Mutating a nanobody against a Clostridium dUTPase

The target is a dimeric dUTPase of the all-alpha NTP-PPase (MazG) superfamily from Clostridium, possibly a single domain of it: MHIAKLFEIESKSDNKLFIDNSLSEYKIIARKHVQLHIALSDLASETKCYQYWIGKQKKLNADAILDKYIYCLKHIISLGLYNSYNDIDEIEIEPSEYCLSDQFLNLYIDINDLVISPSKDHFITLIEDYLSLGISLGFTEELITDSFSNCKKQLAL

The starting binder is a nanobody, numbered sequentially along its chain: QVQLQESGGGLVQAGGSLRLSCAASGSTSSILSMGWYRQAPGKEREFVAAITKLDLPLYADSVKGRFTISRDNAKNTVYLQMNSLKPEDTAVYYCAVNLRSTRGRAYWGQGTQVTVSS

Predicted complex (target, then binder):
């Protein structure tokens, strides 16, 4: 997947207009990580992957899943730009053998590893695992890229 | 290894209907999603509809309410029911399959022509 294209698209985004510049850089980064946890959890909620009990199957909303997938991806890409991790051209997506709930658990670990030990390697692990989740949801690279390009939502909104 | 056979295209008058089908054959391992893209002359290929691993349909805004996607997993076949066709629906329609082995890259069919006359 051409990750460089996603960095380019997001770098031209107007989301910087909503940053509270009275915050320290440390507080901005901490809030970006909290927002990333929220965005990932909103996606998990739409998949209903957390249901461990027998009950009526709720109808999933494919549009909402895609929208929240792209929204969370925009947060990941924005974090990469902010920390200068954007020296990445392509990522070969590795399909996951894990169920959705295990993939979400691993993604929470990846976010927390990036908090505890900020590095390009931890960022690459996060984005690799996140793209693998997209394949598990049935999205193609083309659909992800097109939806990312056509999404006009600002990250702060 | 994987072959896609599109069928059901053709010429139809505006307001008419067509049903496209795409059958996947050969060494299919695990189909994660199937769908349709279209390309009009001189335009870029655009998303039309897909049915994801969660067995739920996605549609482009331009076709919502007119087109219906469905999937027969036993036959590895996807169908696109196109109703209330408009001249702007004229395009080559490409079947797209997302396999685990293709690592997120769409595997494309050869396409089928749909022509909507006024």
């Amino acid at each position: 997947m051409h990750i460089a294209k996603l960095f380019e698209i997001e770098s031209k985004s107007d989301n910087k207009l909503f940053i509270d510049n009275s915050l320290s850089e440390y507080k901005i980064i901490a809030r970006k990580h909290v927002q990333l946890h929220i965005a990932l959890s909103d996606l998990a909620s739409e998949t209903k992957c957390y249901q461990y009990w027998i009950g009526k199957q709720k109808k999933l909303n494919a549009d909402a899943i895609l929208d929240k997938y792209i929204y969370c991806l925009k947060h990941i890409i924005s974090l990469g730009l902010y920390n200068s991790y954007n020296d990445i051209d392509e990522i070969e997506i590795e399909p996951s053998e894990y169920c959705l709930s295990d993939q979400f658990l691993n993604l929470y670990i990846d976010i927390n590893d990036l908090v505890i030990s900020p590095s390009k390697d931890h960022f690459i692990t996060l984005i690799e695992d996140y793209l693998s989740l997209g394949i598990s949801l049935g999205f193609t690279e083309e659909l992800i890229t097109d939806s990312f390009s056509n999404c006009k939502k600002q990250l702060a909104l | 290894q994987v072959q896609l056979q599109e069928s059901g295209g053709g010429l139809v008058q505006a307001g008419g209907s067509l049903r496209l089908s795409c059958a996947a054959s050969g060494s299919t391992s695990s189909i994660l999603s199937m769908g349709w893209y279209r390309q009009a002359p001189g335009k870029e290929r655009e998303f039309v509809a897909a049915i994801t691993k969660l067995d739920l349909p996605l549609y482009a805004d331009s076709v919502k309410g007119r087109f219906t996607i469905s999937r027969d997993n036993a036959k590895n076949t996807v169908y696109l029911q196109m109703n209330s066709l408009k001249p702007e629906d004229t395009a080559v329609y490409y079947c797209a399959v997302n396999l685990r082995s293709t690592r997120g890259r769409a595997y494309w069919g050869q396409g089928t022509q749909v022509t909507v006359s006024s």

All structures and outcomes here are computed predictions, not laboratory measurements.

Does the S33R/L58M variant hold the target more tightly?

Prediction: Seemingly not; its grip loosens greatly. The binder's S33, in CDR1, hydrogen-bonds to the backbone of target G138, while L58, in CDR2, rests against target A62, L66 and F139. The variant has no reliable bound structure, and either mutation could be responsible.

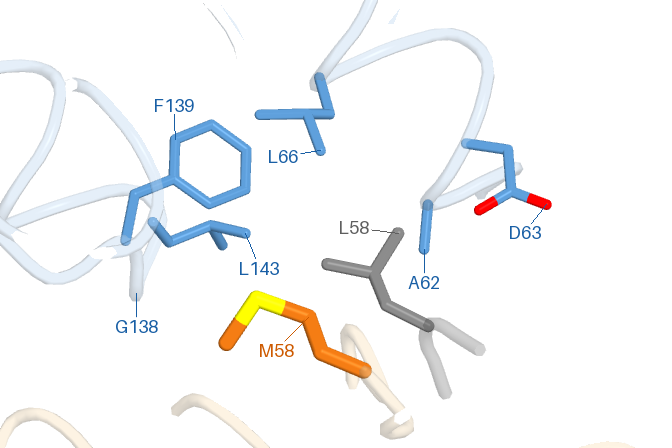
L58M near target A62, L66 and F139, with the old side chain gray, the new one orange and target residues blue. Each close-up shows one of several predicted models, with close polar atoms joined by dashes; only those that persist from model to model count as bonds in the text.

After L58E/N98S, does the binder attach better than before?

Prediction: No, far less well, and the model cannot place it. Glutamate brings charge to a hydrophobic patch, while serine may be too short to replace N98 in CDR3, which hydrogen-bonds to the backbone of target F139 and touches T140. The two effects cannot be separated.

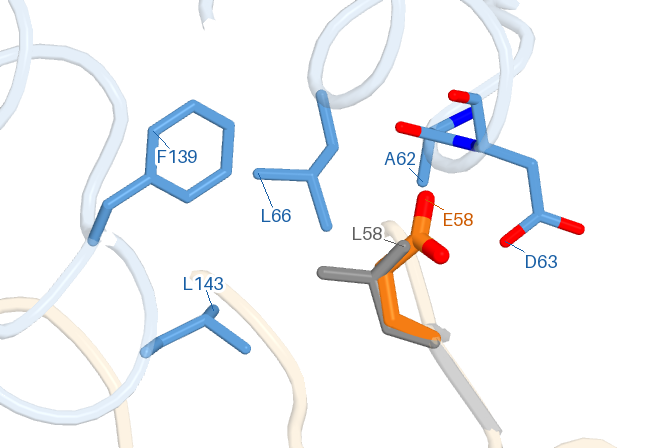
L58E, overlaid on the earlier pose, near target A62, L66 and F139.

Would S33R/L54D tighten or loosen the grip?

Prediction: Loosen it sharply, leaving no dependable binding mode. Arginine may be too bulky beside target G138. Aspartate also adds charge in CDR2, where the binder's L54 grazes target L100 and L137, so the cause remains open.

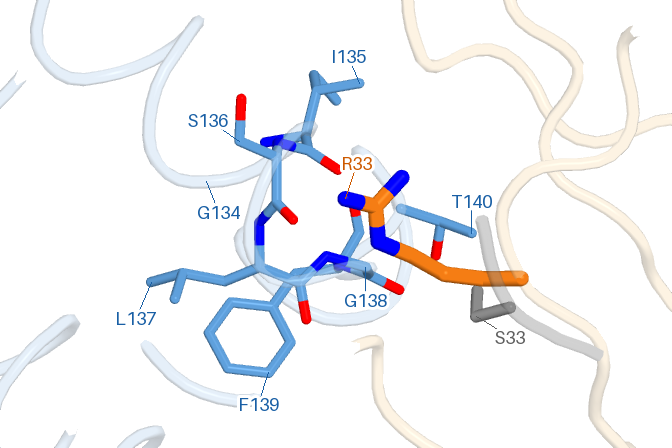
S33R, overlaid on the earlier pose, near target L137, G138 and F139.

Does R100S help or harm binding?

Prediction: It harms it badly. The binder's R100, in CDR3, lies against target P95, hydrogen-bonds to the backbone of S96 and forms a salt bridge with E97. Serine has neither the reach nor the charge, which probably explains why no convincing complex emerges.

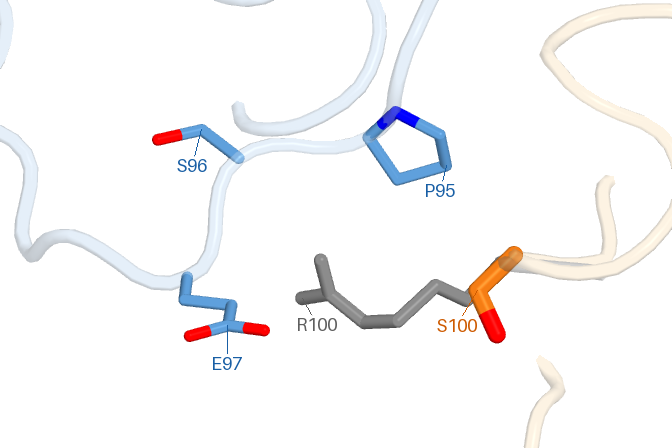
R100S beside target P95, S96 and E97.

Would T28I make the binder better?

Prediction: Probably not; it looks unchanged. Neither side chain at this CDR1 position makes lasting contact with the target. A salt bridge appears between binder R45 and target E142 without evident benefit, and the starting design remains the current lead.

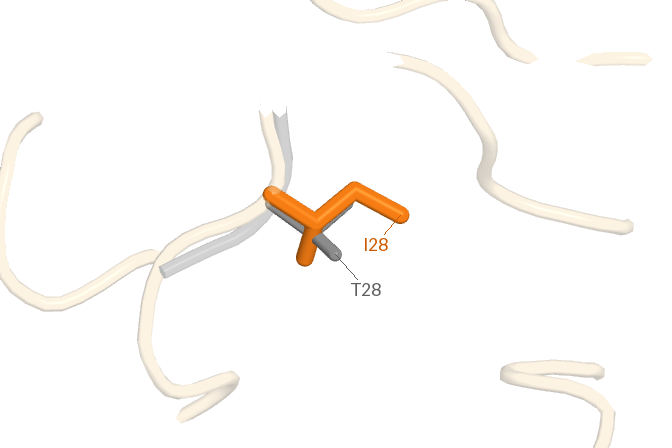
T28I, with no target residue close enough to draw.

Does the L32D variant hold on more firmly?

Prediction: Seemingly not; its hold is much weaker and its placement uncertain. The binder's L32 only brushes target I135, so that contact hardly explains the loss. A charge may be unwelcome beside isoleucine, or leucine may help shape CDR1.

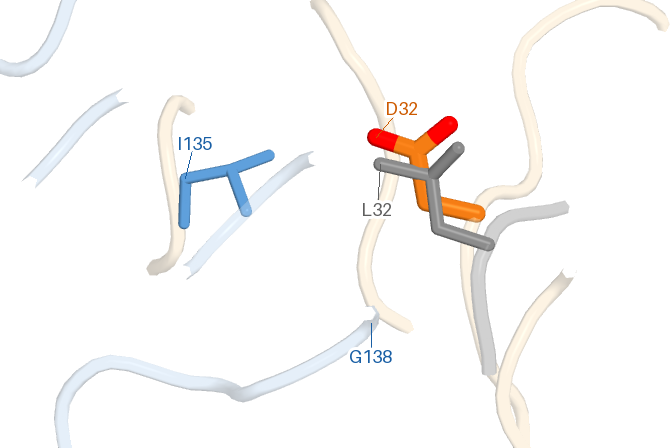
L32D near target I135 and G138.

With L58R/N98H, does the binder attach any better?

Prediction: No, far less well, with no trustworthy structure of the complex. Arginine puts charge against target A62, L66 and F139, and histidine may not reproduce asparagine's hydrogen bond to the F139 backbone. Either could account for the drop.

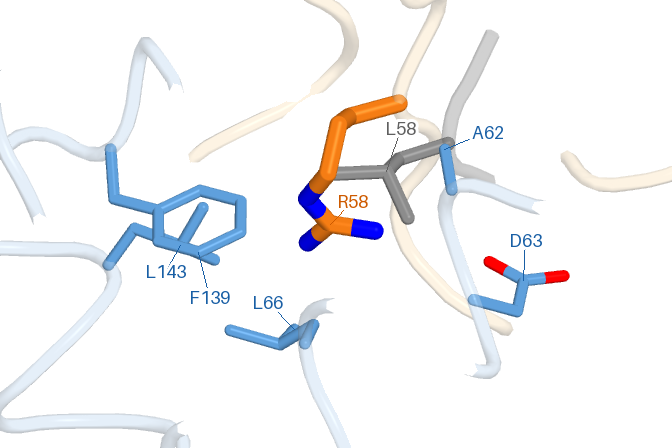
L58R near target A62, L66 and F139.

Would G104S strengthen or weaken the grip?

Prediction: Weaken it greatly; the model finds no settled arrangement. The binder's G104, in CDR3, makes a backbone-to-backbone hydrogen bond with target E141. Glycine allows close approach and unusual backbone angles, so adding a side chain may strain the loop.

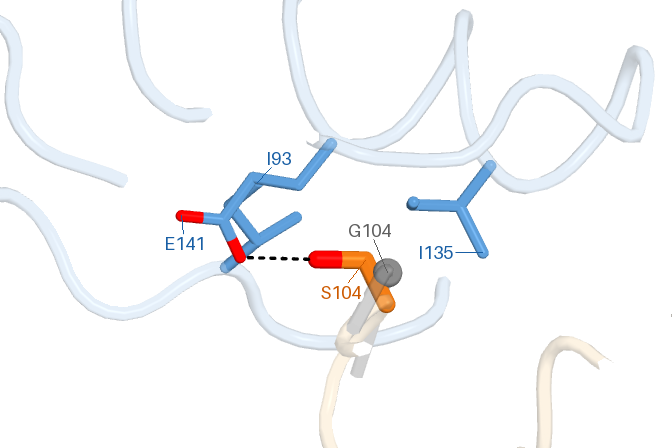
G104S near target I93, I135 and E141.

Is S33T a help or a harm to binding?

Prediction: A large harm, leaving the binding mode unresolved. Threonine keeps serine's hydroxyl and adds just a methyl group. This suggests there is very little room against target G138, which would also fit both variants carrying S33R.

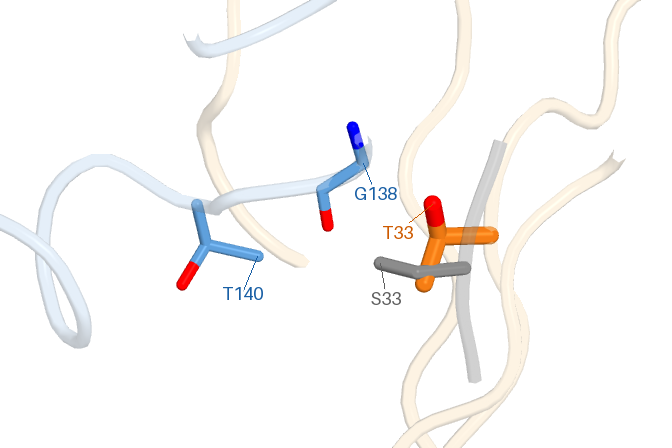
S33T beside target G138 and T140.

Would R100L improve the binder?

Prediction: Probably not; it looks far worse and cannot be placed with confidence. Leucine could in principle cover target P95, but it cannot hydrogen-bond to S96 or pair with E97. Taken with R100S, this points to arginine's charged tip as important.

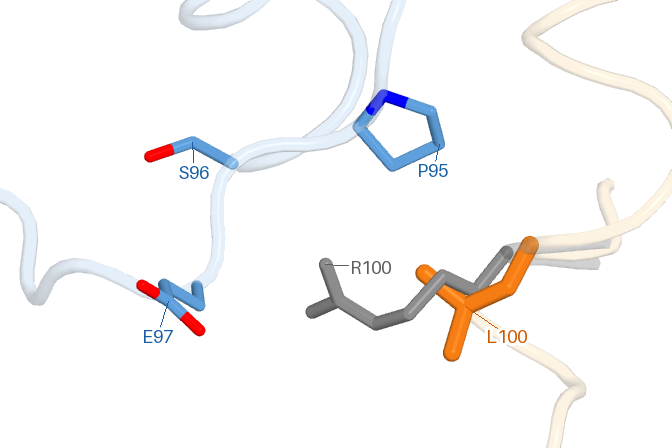
R100L beside target P95, S96 and E97.

Does the K53H/R105W variant grip the target more tightly?

Prediction: Seemingly not; its grip slackens drastically, and no credible complex forms. The binder's K53, in CDR2, has no persistent target contact, whereas R105, in CDR3, forms a salt bridge with target E92. Losing that charge is the likelier cause, though neither mutation is tested alone.

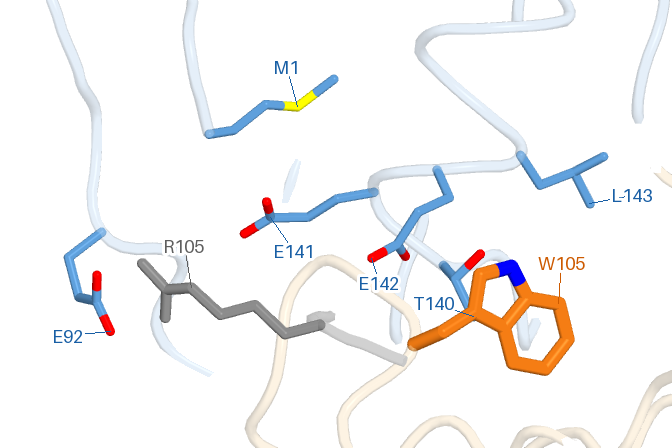
R105W, overlaid on the earlier pose, near target E92, E141 and E142.

After N98L/T102S, does the binder attach better?

Prediction: Yes, far better. The binder's L98 gives up asparagine's hydrogen bond but nestles against target I135, G138, F139 and T140, and binder R105 gains packing and a salt bridge with target E141. Position 102, also in CDR3, stays clear of the target before and after. Broader nonpolar contact at 98 is a plausible explanation, but the credit belongs to the pair. Both mutations carry forward in the current lead.

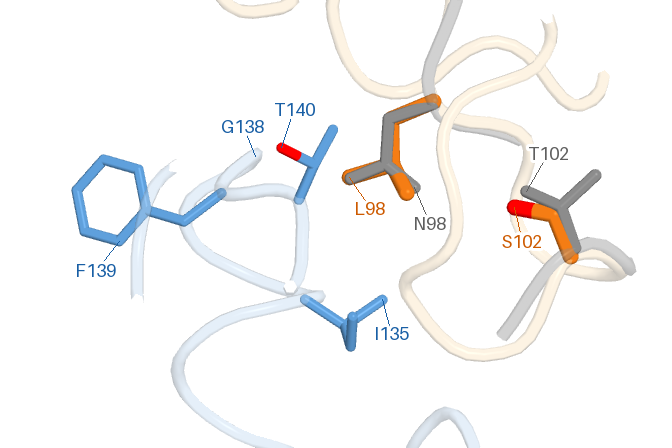
N98L/T102S, with target I135, G138, F139 and T140.

Would T52Y/L98Y tighten or loosen the hold?

Prediction: Loosen it severely compared with the current lead. The binder's T52, in CDR2, skims target L137 and G138, and L98 already sits against the same stretch. One or both aromatic rings may crowd it, but there is no reliable structure to check.

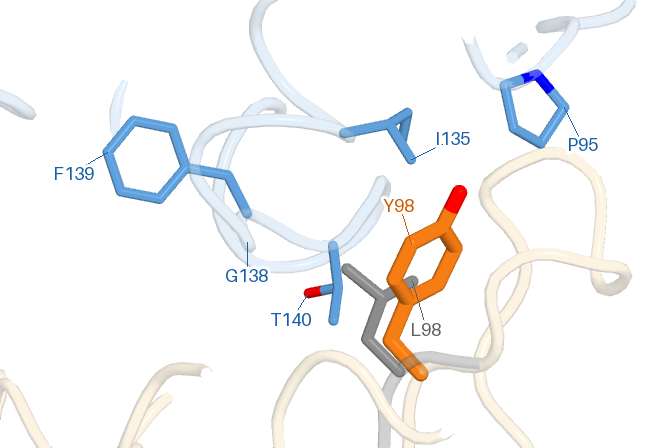
L98Y near target I135, G138, F139 and T140.

Does D55G help or hurt binding?

Prediction: Neither, really. This CDR2 position makes no stable contact with the target as aspartate or glycine, so its charge seems dispensable. The current lead keeps D55.

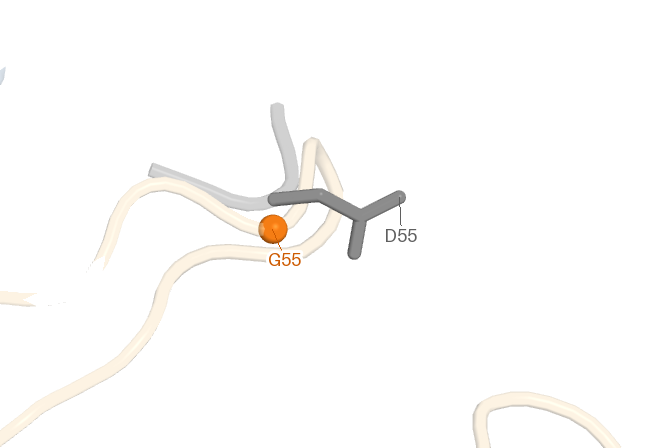
D55G, with no target residue near enough to show.

Would L56V make for a better binder?

Prediction: Probably not; it looks worse. Valine at this CDR2 position touches target L60 and A62 just as leucine does, and binder R103 even gains a salt bridge with target E92. The contacts do not explain the decline, though the shorter side chain may fill the space less well. L56 stays.

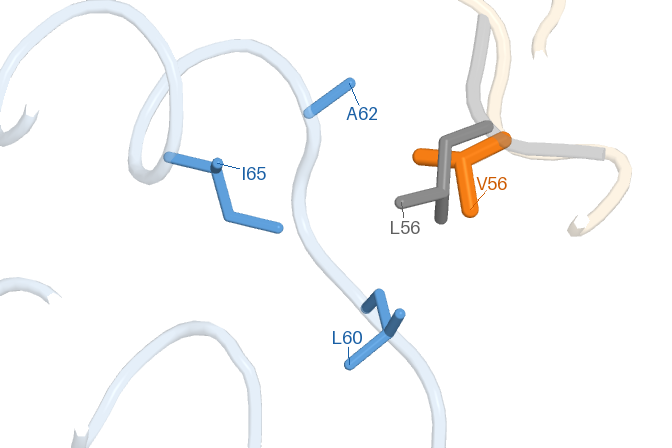
L56V near target L60, A62 and I65.

Does the P57E variant cling more tightly to the target?

Prediction: Seemingly yes, and by a wide margin. Proline at this CDR2 position scarcely reaches target A62, whereas glutamate forms a salt bridge with target K59. Nearby, binder T52 and L54 settle against target L137, and binder L56 reaches target I65. Framework Y37 loses its contacts with target T140, E142 and L143. The new charge pair, perhaps helped by a loop freed from proline's rigidity, appears to outweigh that loss. P57E joins the current lead.

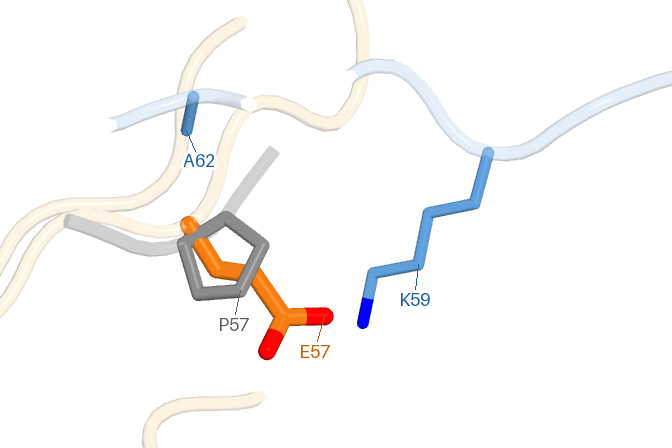
P57E beside target K59 and A62.

With L56K, does the binder attach better than the current lead?

Prediction: No, far less well. The binder's L56 lies among target L60, A62, I65 and F139, and lysine keeps only L60 and I65. Binder T52 and L54 also lose their packing against target L137, although Y37 regains its contacts. As with L56V, the likely lesson is that this hydrophobic patch suits leucine's size and nonpolar character.

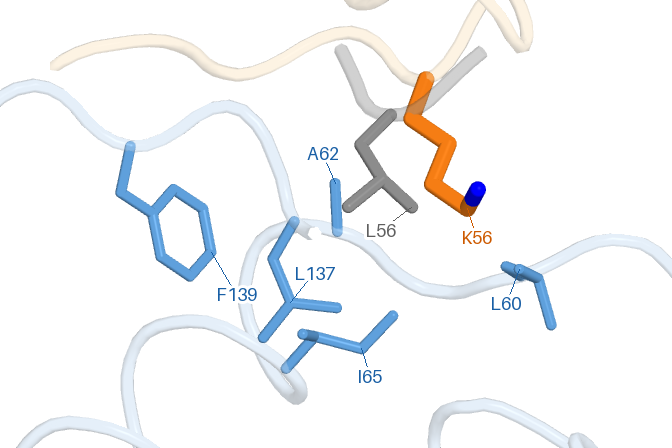
L56K among target L60, A62, I65, L137 and F139.

Would G104N tighten or relax the grip?

Prediction: Relax it. Asparagine keeps the backbone hydrogen bond to target E141 and adds packing against I135 and E141. The binder's Y37 contacts return, but its T52 loses its packing on target L137. Together with G104S, this suggests that a side chain here disturbs the fit even when it adds contacts.

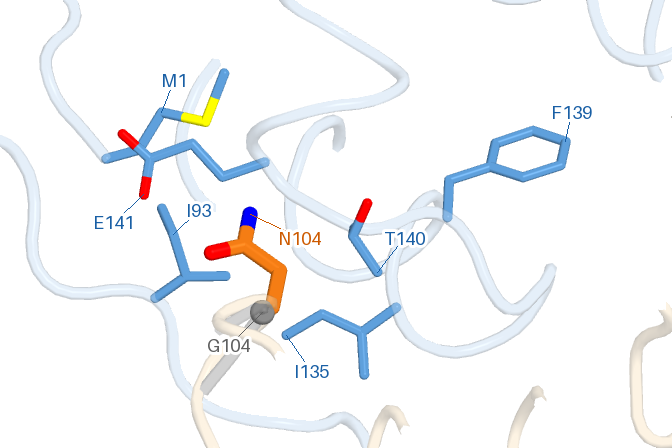
G104N near target I93, I135 and E141.

The best design overall is N98L/T102S/P57E, predicted to bind far better than the start, with a confidently modelled interface: QVQLQESGGGLVQAGGSLRLSCAASGSTSSILSMGWYRQAPGKEREFVAAITKLDLELYADSVKGRFTISRDNAKNTVYLQMNSLKPEDTAVYYCAVLLRSSRGRAYWGQGTQVTVSS

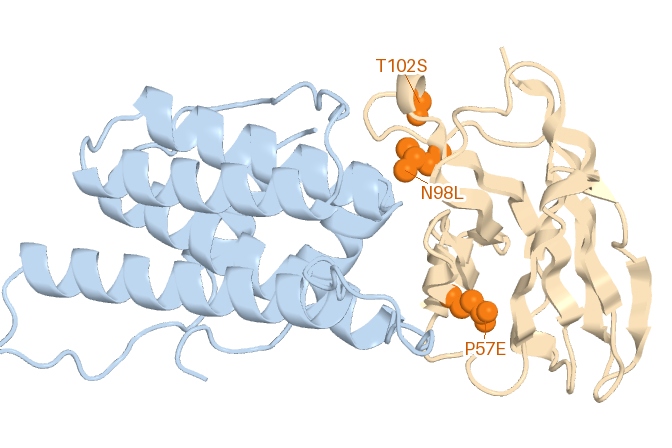
The final complex, target pale blue and binder pale orange, with side chains that differ from the start as orange spheres.

What does this target want from a binder?

The predictions favor nonpolar cover for its hydrophobic surface. The binder's L56 and L58 share the patch formed by target L60, A62, I65, L66 and F139. Binder L32, T52, L54 and L98 line the target's stretch from I135 to T140, and framework F47 meets target L143. The evidence for 52, 54, 58 and 98 comes from contacts and paired mutations only.

They also favor complementary charges around that surface: binder E57 with target K59, binder K64 with target D63, binder R100 with target E97, and binder R103 with target E92 and E94. Where the binder meets the target's backbone, they prefer the small S33 against G138 and G104 against E141.

The changes predicted to weaken binding, and so worth avoiding, are enlarging binder position 33 or 104, putting aspartate at 32, shortening or charging L56, and replacing R100 with an uncharged residue. The substitutions tried at 28 and 55, which make no steady contact with the target, change little.